User: The target is a DUF4189 domain-containing protein from Acinetobacter dispersus, possibly just one domain of it, and the binder is a 71-residue minibinder.

Target sequence: MKKYIKHLIGLVVLLGLSCSVYAEGGCPNGMTPVNNGQNWTCISGGNDTPLQQEQTPLPPPKPTGYWLKTWGAIASDEYTGDAGTITGKSKKQEAETEALKRCSKVGSRNCRILLTYENQCAASAWGSGYMVSVSAPSIEQAESLALKGCSRKSSECKIVYSDCTKPEFIQY

Starting binder: MVVINVKPVREYVEYDNGRPVTVSEYRATIRYDDRVREYSVRFREYDPNLDGGDGNPPTIMEDLVAEFLRQ

Structure prediction before any mutation:
Amino acid sequence: MKKYIKHLIGLVVLLGLSCSVYAEGGCPNGMTPVNNGQNWTCISGGNDTPLQQEQTPLPPPKPTGYWLKTWGAIASDEYTGDAGTITGKSKKQEAETEALKRCSKVGSRNCRILLTYENQCAASAWGSGYMVSVSAPSIEQAESLALKGCSRKSSECKIVYSDCTKPEFIQY
Amino acid sequence: MVVINVKPVREYVEYDNGRPVTVSEYRATIRYDDRVREYSVRFREYDPNLDGGDGNPPTIMEDLVAEFLRQ
């Protein structure tokens, strides 16, 4: 019974905003008033943190839109060397279908998806009938890995394709 | 023909002698002759001024190339 009375006293102190209610007209000693975009409040050590002097934590701006992932794809026919590529599609299958369509030229009956990727970059390196295709977070990573991978098997590697599919910002 | 997909998995902090170091984990899927192999590659991002290296993409590229060529 008396233990619960002590906890009730603690609850009253807790309702007092965790003993942070010392500041009521100005700031207590050792505290600095700051504007938080709505009101002012007191913080400890305002002078001890010169980069935070008079800082006002602004409310985060409301979003003006949202990001959609986009898809890219690479298709190729290994017998004819024909290829099809696409970026910026909102759906994976749309990207794959379009890449296959662009690959499928007269005489190219064996187009296959080599690579499908989202919100990334892709590159293909080719030399002497050897091809390496890479997707990676950056174009530099994709191109470098494609060239280095190709160069292990061929002496005449070059980038024959590189592009990125970037997220699309949709405004409200 | 070889197809490589490199995707980020997670980013976290590890402590190296009390110093916080950002670690980036990537997953690489390598398609080689009808086989698919999956590898995890981890990079610790270091301050170039302290480590003398650059802690950048060339390191990940060398490890991935070496790994796929072991096949």
């Amino acid at each position: 019974m008396k233990k619960y009375i002590k906890h009730l006293i603690g609850l009253v102190v807790l309702l007092g905003l965790s003993c942070s209610v010392y500041a009521e007209g100005g700031c207590p000693n050792g505290m600095t008033p700051v504007n938080n975009g709505q009101n002012w409040t007191c913080i400890s050590g305002g002078n001890d943190t010169p980069l935070q002097q008079e800082q006002t934590p602004l409310p985060p701006p409301k979003p003006t839109g949202y990001w959609l992932k986009t898809w890219g794809a690479i298709a190729s026919d290994e017998y004819t060397g024909d290829a099809g590529t696409i970026t910026g599609k909102s759906k994976k299958q749309e990207a794959e279908t379009e890449a296959l369509k662009r690959c499928s030229k007269v005489g190219s009956r064996n187009c296959r998806i080599l690579l499908t990727y989202e919100n990334q970059c892709a590159a293909s390196a080719w030399g002497s009938g050897y091809m390496v295709s890479v997707s990676a977070p950056s174009i530099e990573q994709a191109e470098s890995l494609a060239l280095k991978g190709c160069s292990r098997k061929s002496s005449e590697c070059k980038i024959v394709y590189s592009d990125c599919t970037k997220p699309e910002f949709i405004q409200y | 023909m070889v197809v490589i997909n490199v995707k980020p998995v997670r980013e976290y902090v590890e402590y190296d002698n009390g110093r916080p170091v950002t670690v980036s984990e990537y997953r690489a899927t390598i398609r080689y002759d009808d086989r698919v192999r999956e590898y995890s590659v981890r990079f610790r991002e270091y301050d170039p001024n302290l480590d003398g290296g650059d802690g950048n993409p060339p390191t990940i590229m060398e490890d991935l190339v070496a790994e796929f060529l072991r096949q």

What is the site like?

Model: It combines an exposed strand edge, around target Met131 to Ser135, with a helix carrying Gln141, Leu145, Lys148 and Arg152. The binder's first strand pairs with that edge through Val2, Ile4 and Val6, while its helix lies against the target's. Every residue I name with a number above 71 is the target's, and the rest are the binder's. All structures and outcomes here come from a structure prediction model, not from measurement.

User: What does N5D + P57Q + I60V do?

Model: It ranks lower than the start, with no reliable placement on the target. Asn5 hydrogen-bonded to target Ser135, Ile60 grazed Gln141, and Pro57 had no lasting contact. A new charge on the pairing strand may be unwelcome, but the edits cannot be separated.

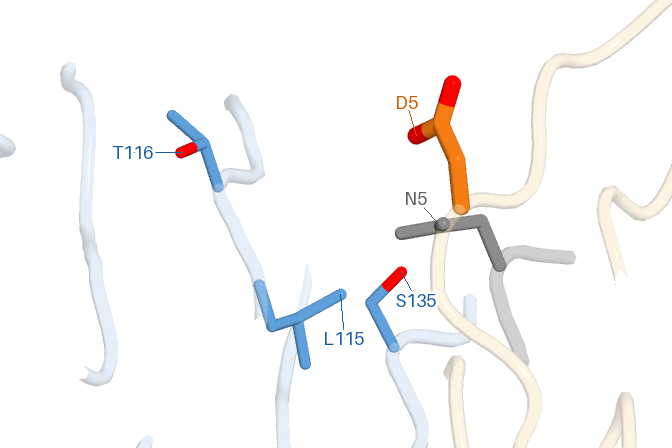
N5D near target Leu115, Thr116 and Ser135, with the old side chain gray, the new one orange and target residues blue. These views use one predicted model apiece and draw its polar contacts as dashes; some don't hold up in repeat predictions, and the text doesn't count them.

User: And E62A?

Model: The prediction is about level. Glu62's salt bridge to target Lys148 becomes a simple contact from alanine, the binder shifts, and its Arg31 gains a hydrogen bond to the Leu114 backbone. The bridge appears dispensable.

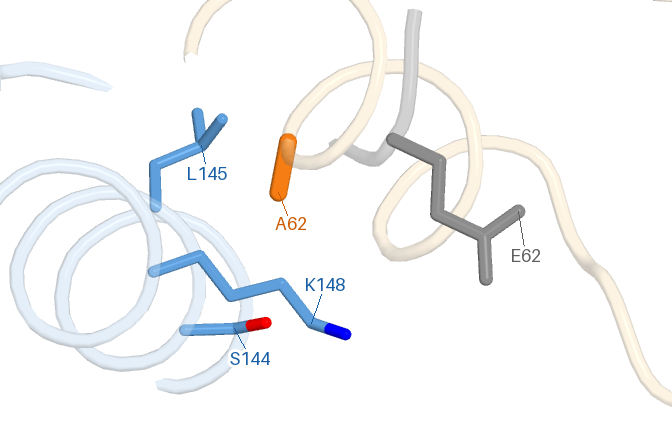
E62A with target Ser144, Leu145 and Lys148.

User: What about L69A?

Model: The ranking hardly moves. Leu69 rested against target Arg152, which alanine only brushes, and Arg31 again bonds to the Leu114 backbone. Leucine's bulk seems to add little here.

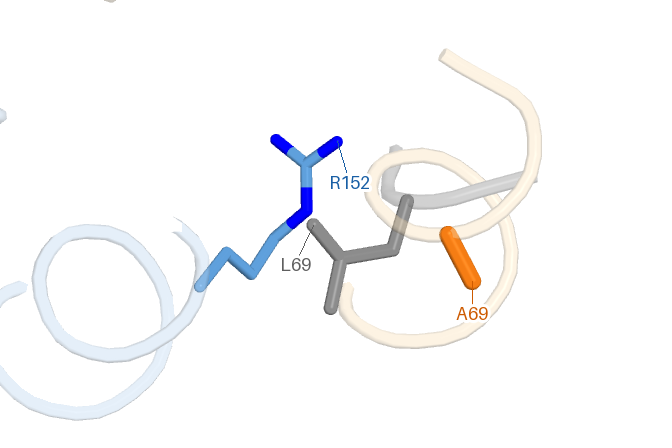
L69A beside target Arg152.

User: How does E62Q fare?

Model: It ranks about the same, so the starting design stays. The binder shifts, and neutral glutamine has neither the Lys148 salt bridge nor any other persistent target contact, again suggesting this charge is optional.

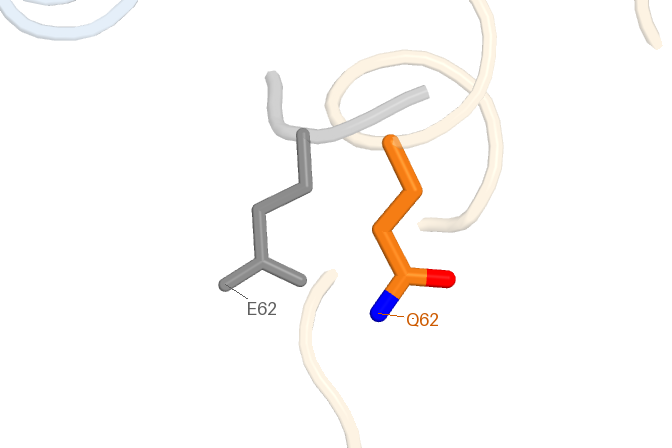
E62Q, with no target residue close enough to draw.

User: What happens with V2W + V3A + V6Y?

Model: The design comes out behind, and the model cannot place it with confidence. Val2 and Val6 made backbone hydrogen bonds to the target strand, while Val3 lay against Leu114 and Leu115. Large rings might crowd the pairing, and alanine offers less hydrophobic surface, but no single cause is isolated.

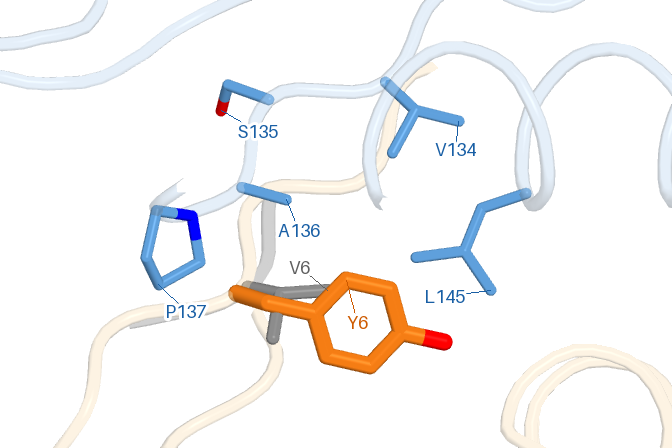
V6Y with target Val134, Ser135, Ala136, Pro137 and Leu145.

User: And P58N?

Model: The modelled interaction gets stronger, making this the best design so far. Pro58 had no stable contact, whereas Asn58 meets target Gln141, a polar partner that plausibly suits its amide. The binder shifts, Val2 reaches Tyr130, and Glu62 gives up its salt bridge, now hydrogen-bonding to Ser144.

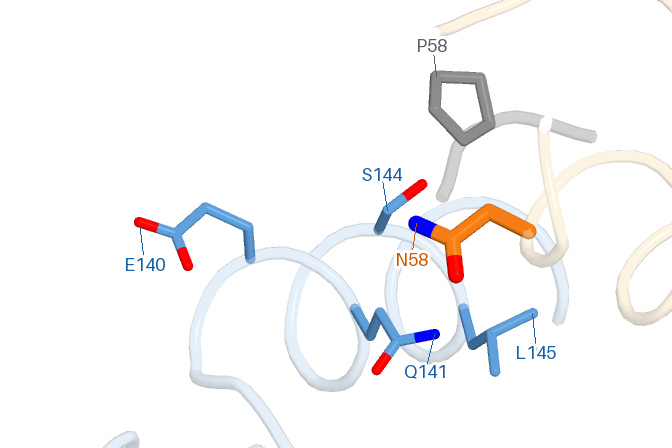
P58N with target Glu140, Gln141, Ser144 and Leu145.

User: With Asn58 kept, what does I4L + K7H + E62N do?

Model: It ranks far lower, and its placement is uncertain. Ile4 paired with target Ser133 and Ser135 and touched Val134, Lys7 skimmed Glu118 and Gln120, and Glu62 met Ser144 and Lys148. Leucine favors strands less than beta-branched isoleucine does, which is one possible cause.

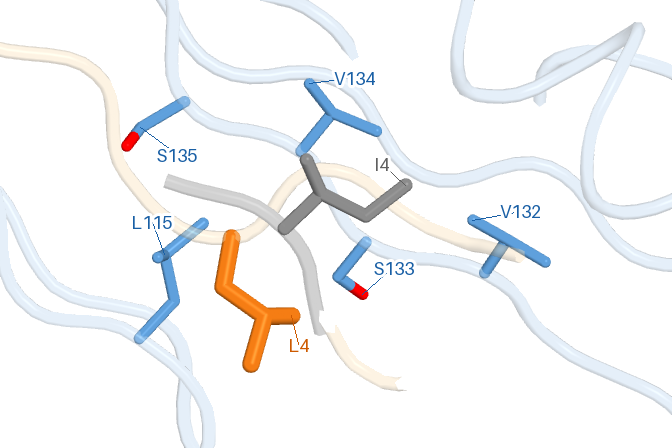
I4L with target Leu115 and Val132 through Ser135.

User: What about M1Q + I4G + A66E?

Model: This falls far behind in the prediction, without a dependable binding position. Met1 lay against target Leu114 and Met131, and Ala66 against Arg152. Glycine removes Ile4's side chain and may loosen the strand, while the other edits put polar groups in place of nonpolar contacts. Any could contribute.

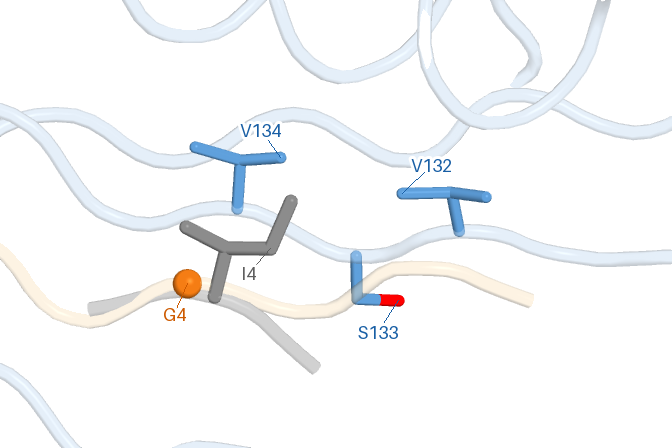
I4G with target Val132, Ser133 and Val134.

User: And I4T + P8W + E62Y?

Model: The modelled interaction is much weaker, and no trustworthy arrangement emerges. Threonine keeps Ile4's branching but is less hydrophobic beside target Val134. Large rings also replace Pro8, which touched Pro137, and Glu62, which touched Ser144 and Lys148, so the cause remains open.

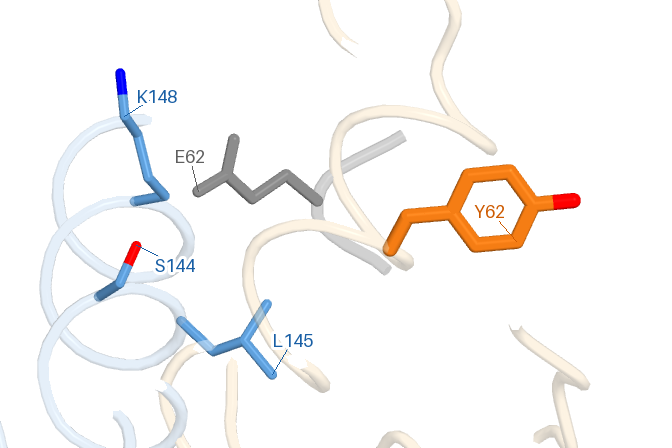
E62Y with target Ser144, Leu145 and Lys148.

User: How does V2N + E62P + V65K do?

Model: It ranks much lower, with the docking unresolved. Val2 paired with the target strand and leaned on Tyr130 and Val132, surfaces less suited to asparagine. Proline at 62 could kink the binder's helix, and lysine replaces Val65, which just reached Gly149, near positively charged target residues.

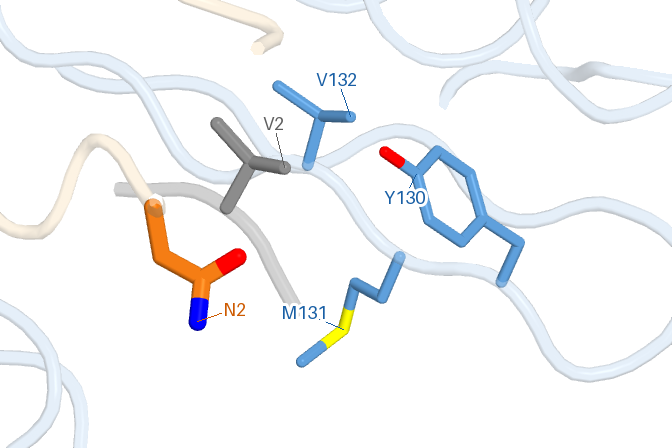
V2N with target Tyr130, Met131 and Val132.

User: What does A28L do?

Model: It comes out far ahead in the prediction and becomes the best design so far. Neither residue at this position, on the binder's second strand, holds a target contact. Elsewhere, Met1 gains target Glu78 and Leu69 gains Gly149. Leucine may fill out the binder's core and steady its binding face, but the contacts alone don't explain so large a gain.

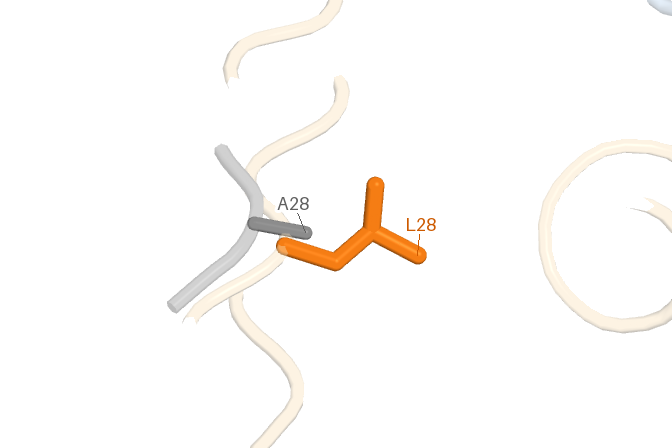
A28L, with no target residue near enough to show.

User: Building on Asn58 and Leu28, what about E45W + N58Y + M61V?

Model: That design ranks far lower. Tyr58 still touches target Gln141 but lacks the hydrogen bond Asn58 makes by this stage. The shorter Val61 still meets Leu145, and position 45 stays clear of the target. The binder shifts, regaining Glu62's salt bridge and losing Met1's contact with Glu78. The missing hydrogen bond may matter, though it is not tested alone.

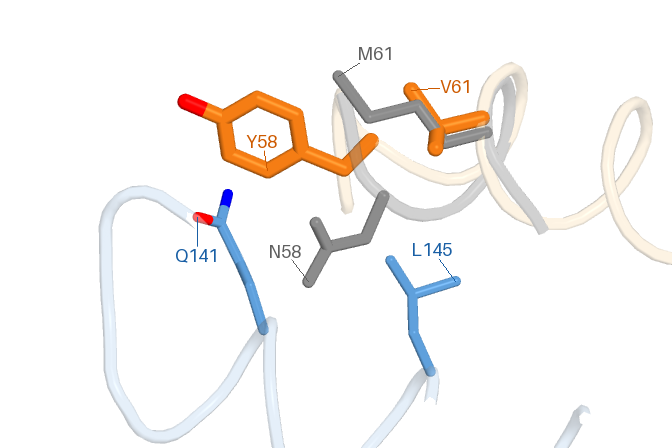
N58Y and M61V with target Gln141 and Leu145.

User: And V6L?

Model: The modelled interaction is essentially unchanged. Leucine preserves Val6's backbone bonds to target Gln120 and Ser135 and its contacts with Ala136 and Pro137, and also reaches Leu145. Lost contacts at Met1, Asn58 and Glu62 may offset that. Val6 stays.

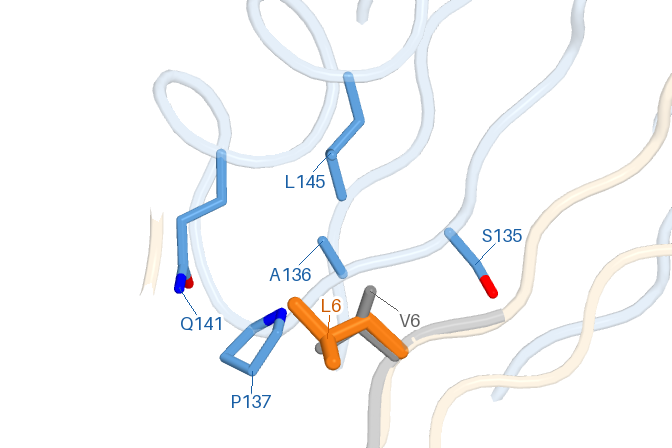
V6L with target Ser135, Ala136, Pro137, Gln141 and Leu145.

User: What happens with E62D?

Model: It ranks about level and is not kept. The shorter acid forms a salt bridge with target Lys148, but gives up the Ser144 hydrogen bond and Leu145 contact. As the binder shifts, Met1 loses Glu78 and Leu69 loses Gly149.

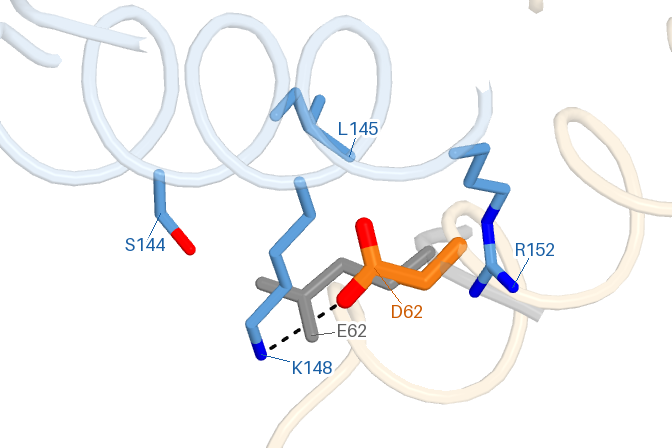
E62D with target Ser144, Leu145, Lys148 and Arg152.

User: What about R31L?

Model: The design lands far behind in the prediction, with no convincing placement. Arg31 only grazed target Leu114, so that contact hardly explains the drop. Arginine can hydrogen-bond to the backbone there, as leucine's side chain cannot, and may also support the binder's fold.

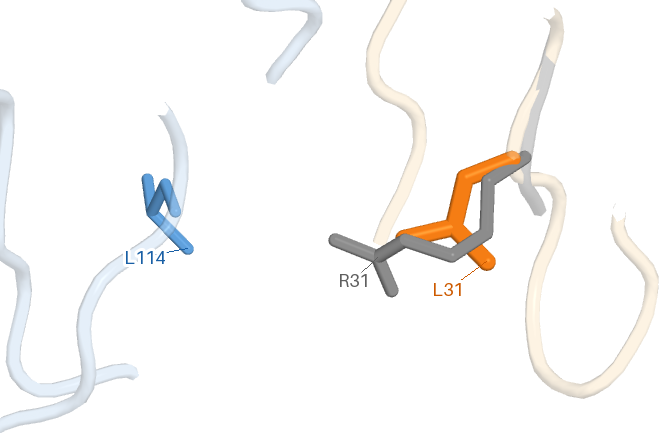
R31L beside target Leu114.

User: And L69W?

Model: The modelled interaction gets much weaker. Tryptophan keeps target Arg152, loses Gly149 and reaches Tyr130 and Lys153, while the binder shifts and Met1 leaves Glu78. Since alanine was tolerated earlier, the ring's bulk probably pushes the binder into a less favorable position.

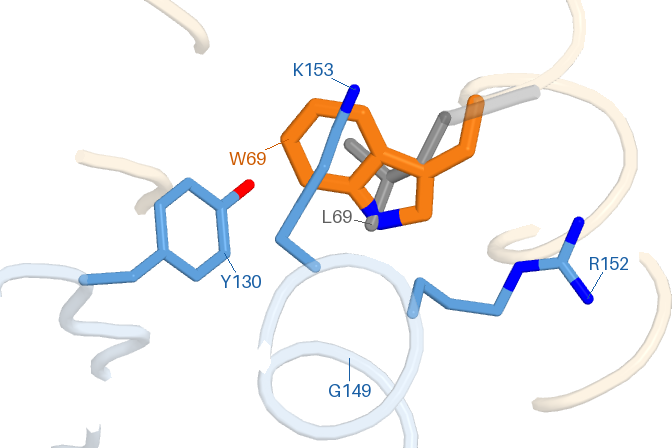
L69W with target Tyr130, Gly149, Arg152 and Lys153.

User: How does K7Q + E62Y + L69Q fare?

Model: It ranks far lower, and the model finds no secure fit. Lys7 lightly touched target Glu118 and Gln120, Glu62 met Ser144, Leu145 and Lys148, and Leu69 met Gly149 and Arg152. Tyrosine might crowd the helices, but it only ever appears alongside other edits.

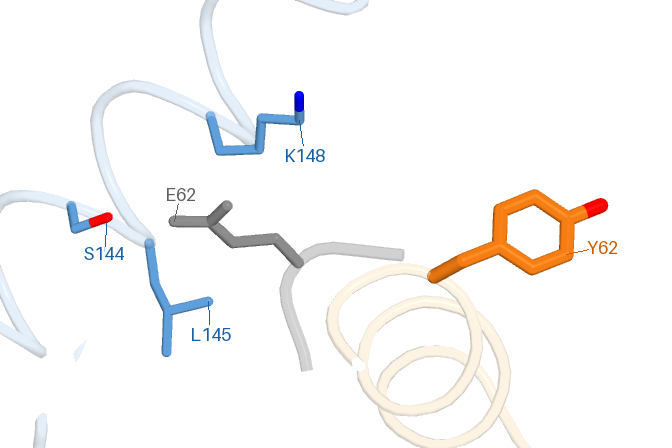
E62Y with target Ser144, Leu145 and Lys148.

User: What does N5Q + S40T + E62D do?

Model: It comes out ahead in the prediction and is kept. The longer Gln5 retains the hydrogen bond to target Ser135, adds one to the Thr116 backbone, and lies against Leu115. Asp62 bridges to Lys148, while position 40 stays off the target. The binder shifts, with Ile4 gaining Val132 and Leu69 losing Gly149. Since E62D alone was neutral, Gln5 is a plausible contributor, though its effect is not isolated.

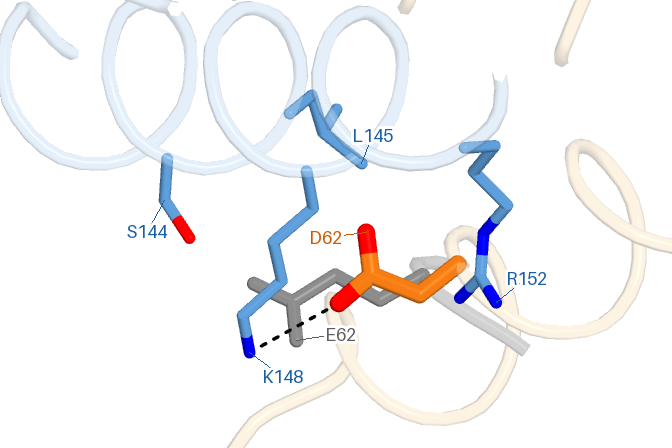
E62D with target Ser144, Leu145, Lys148 and Arg152.

User: Which design is best overall?

Model: That last one, carrying N5Q + A28L + S40T + P58N + E62D. It ranks far higher than the start, and its interface is predicted with confidence.

Final binder: MVVIQVKPVREYVEYDNGRPVTVSEYRLTIRYDDRVREYTVRFREYDPNLDGGDGNPNTIMDDLVAEFLRQ

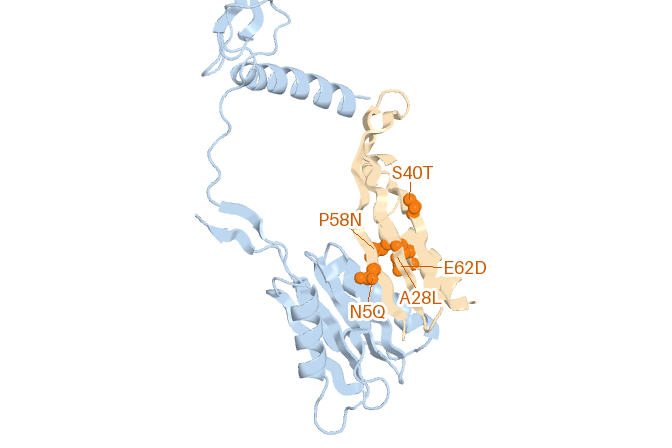
The final complex, with the target pale blue, the binder pale orange and side chains that differ from the start as orange spheres.

User: So what does this target want from a binder?

Model: The predictions favor a strand paired with target Met131 to Ser135, with branched hydrophobic residues at binder positions 2, 4 and 6, and Met1 and Val3 covering Leu114. The best design has glutamine at 5, whose amide reaches both Thr116 and Ser135, and Pro8 against Pro137. Behind that strand, leucine at 28 and arginine at 31 are favored despite little or no target contact.

On the binder's helix, the predictions favor a small amide at 58 facing Gln141, and the best design keeps hydrophobic Met61 against Leu145 and small Ala66 by Arg152. Position 62 accepts alanine, glutamine or either acid, so a salt bridge to Lys148 looks optional.

They disfavor tryptophan at 69 and leucine at 31. Replacing Val2 or Ile4, or putting large rings on the pairing strand, also looks risky, although that evidence comes only from combined edits.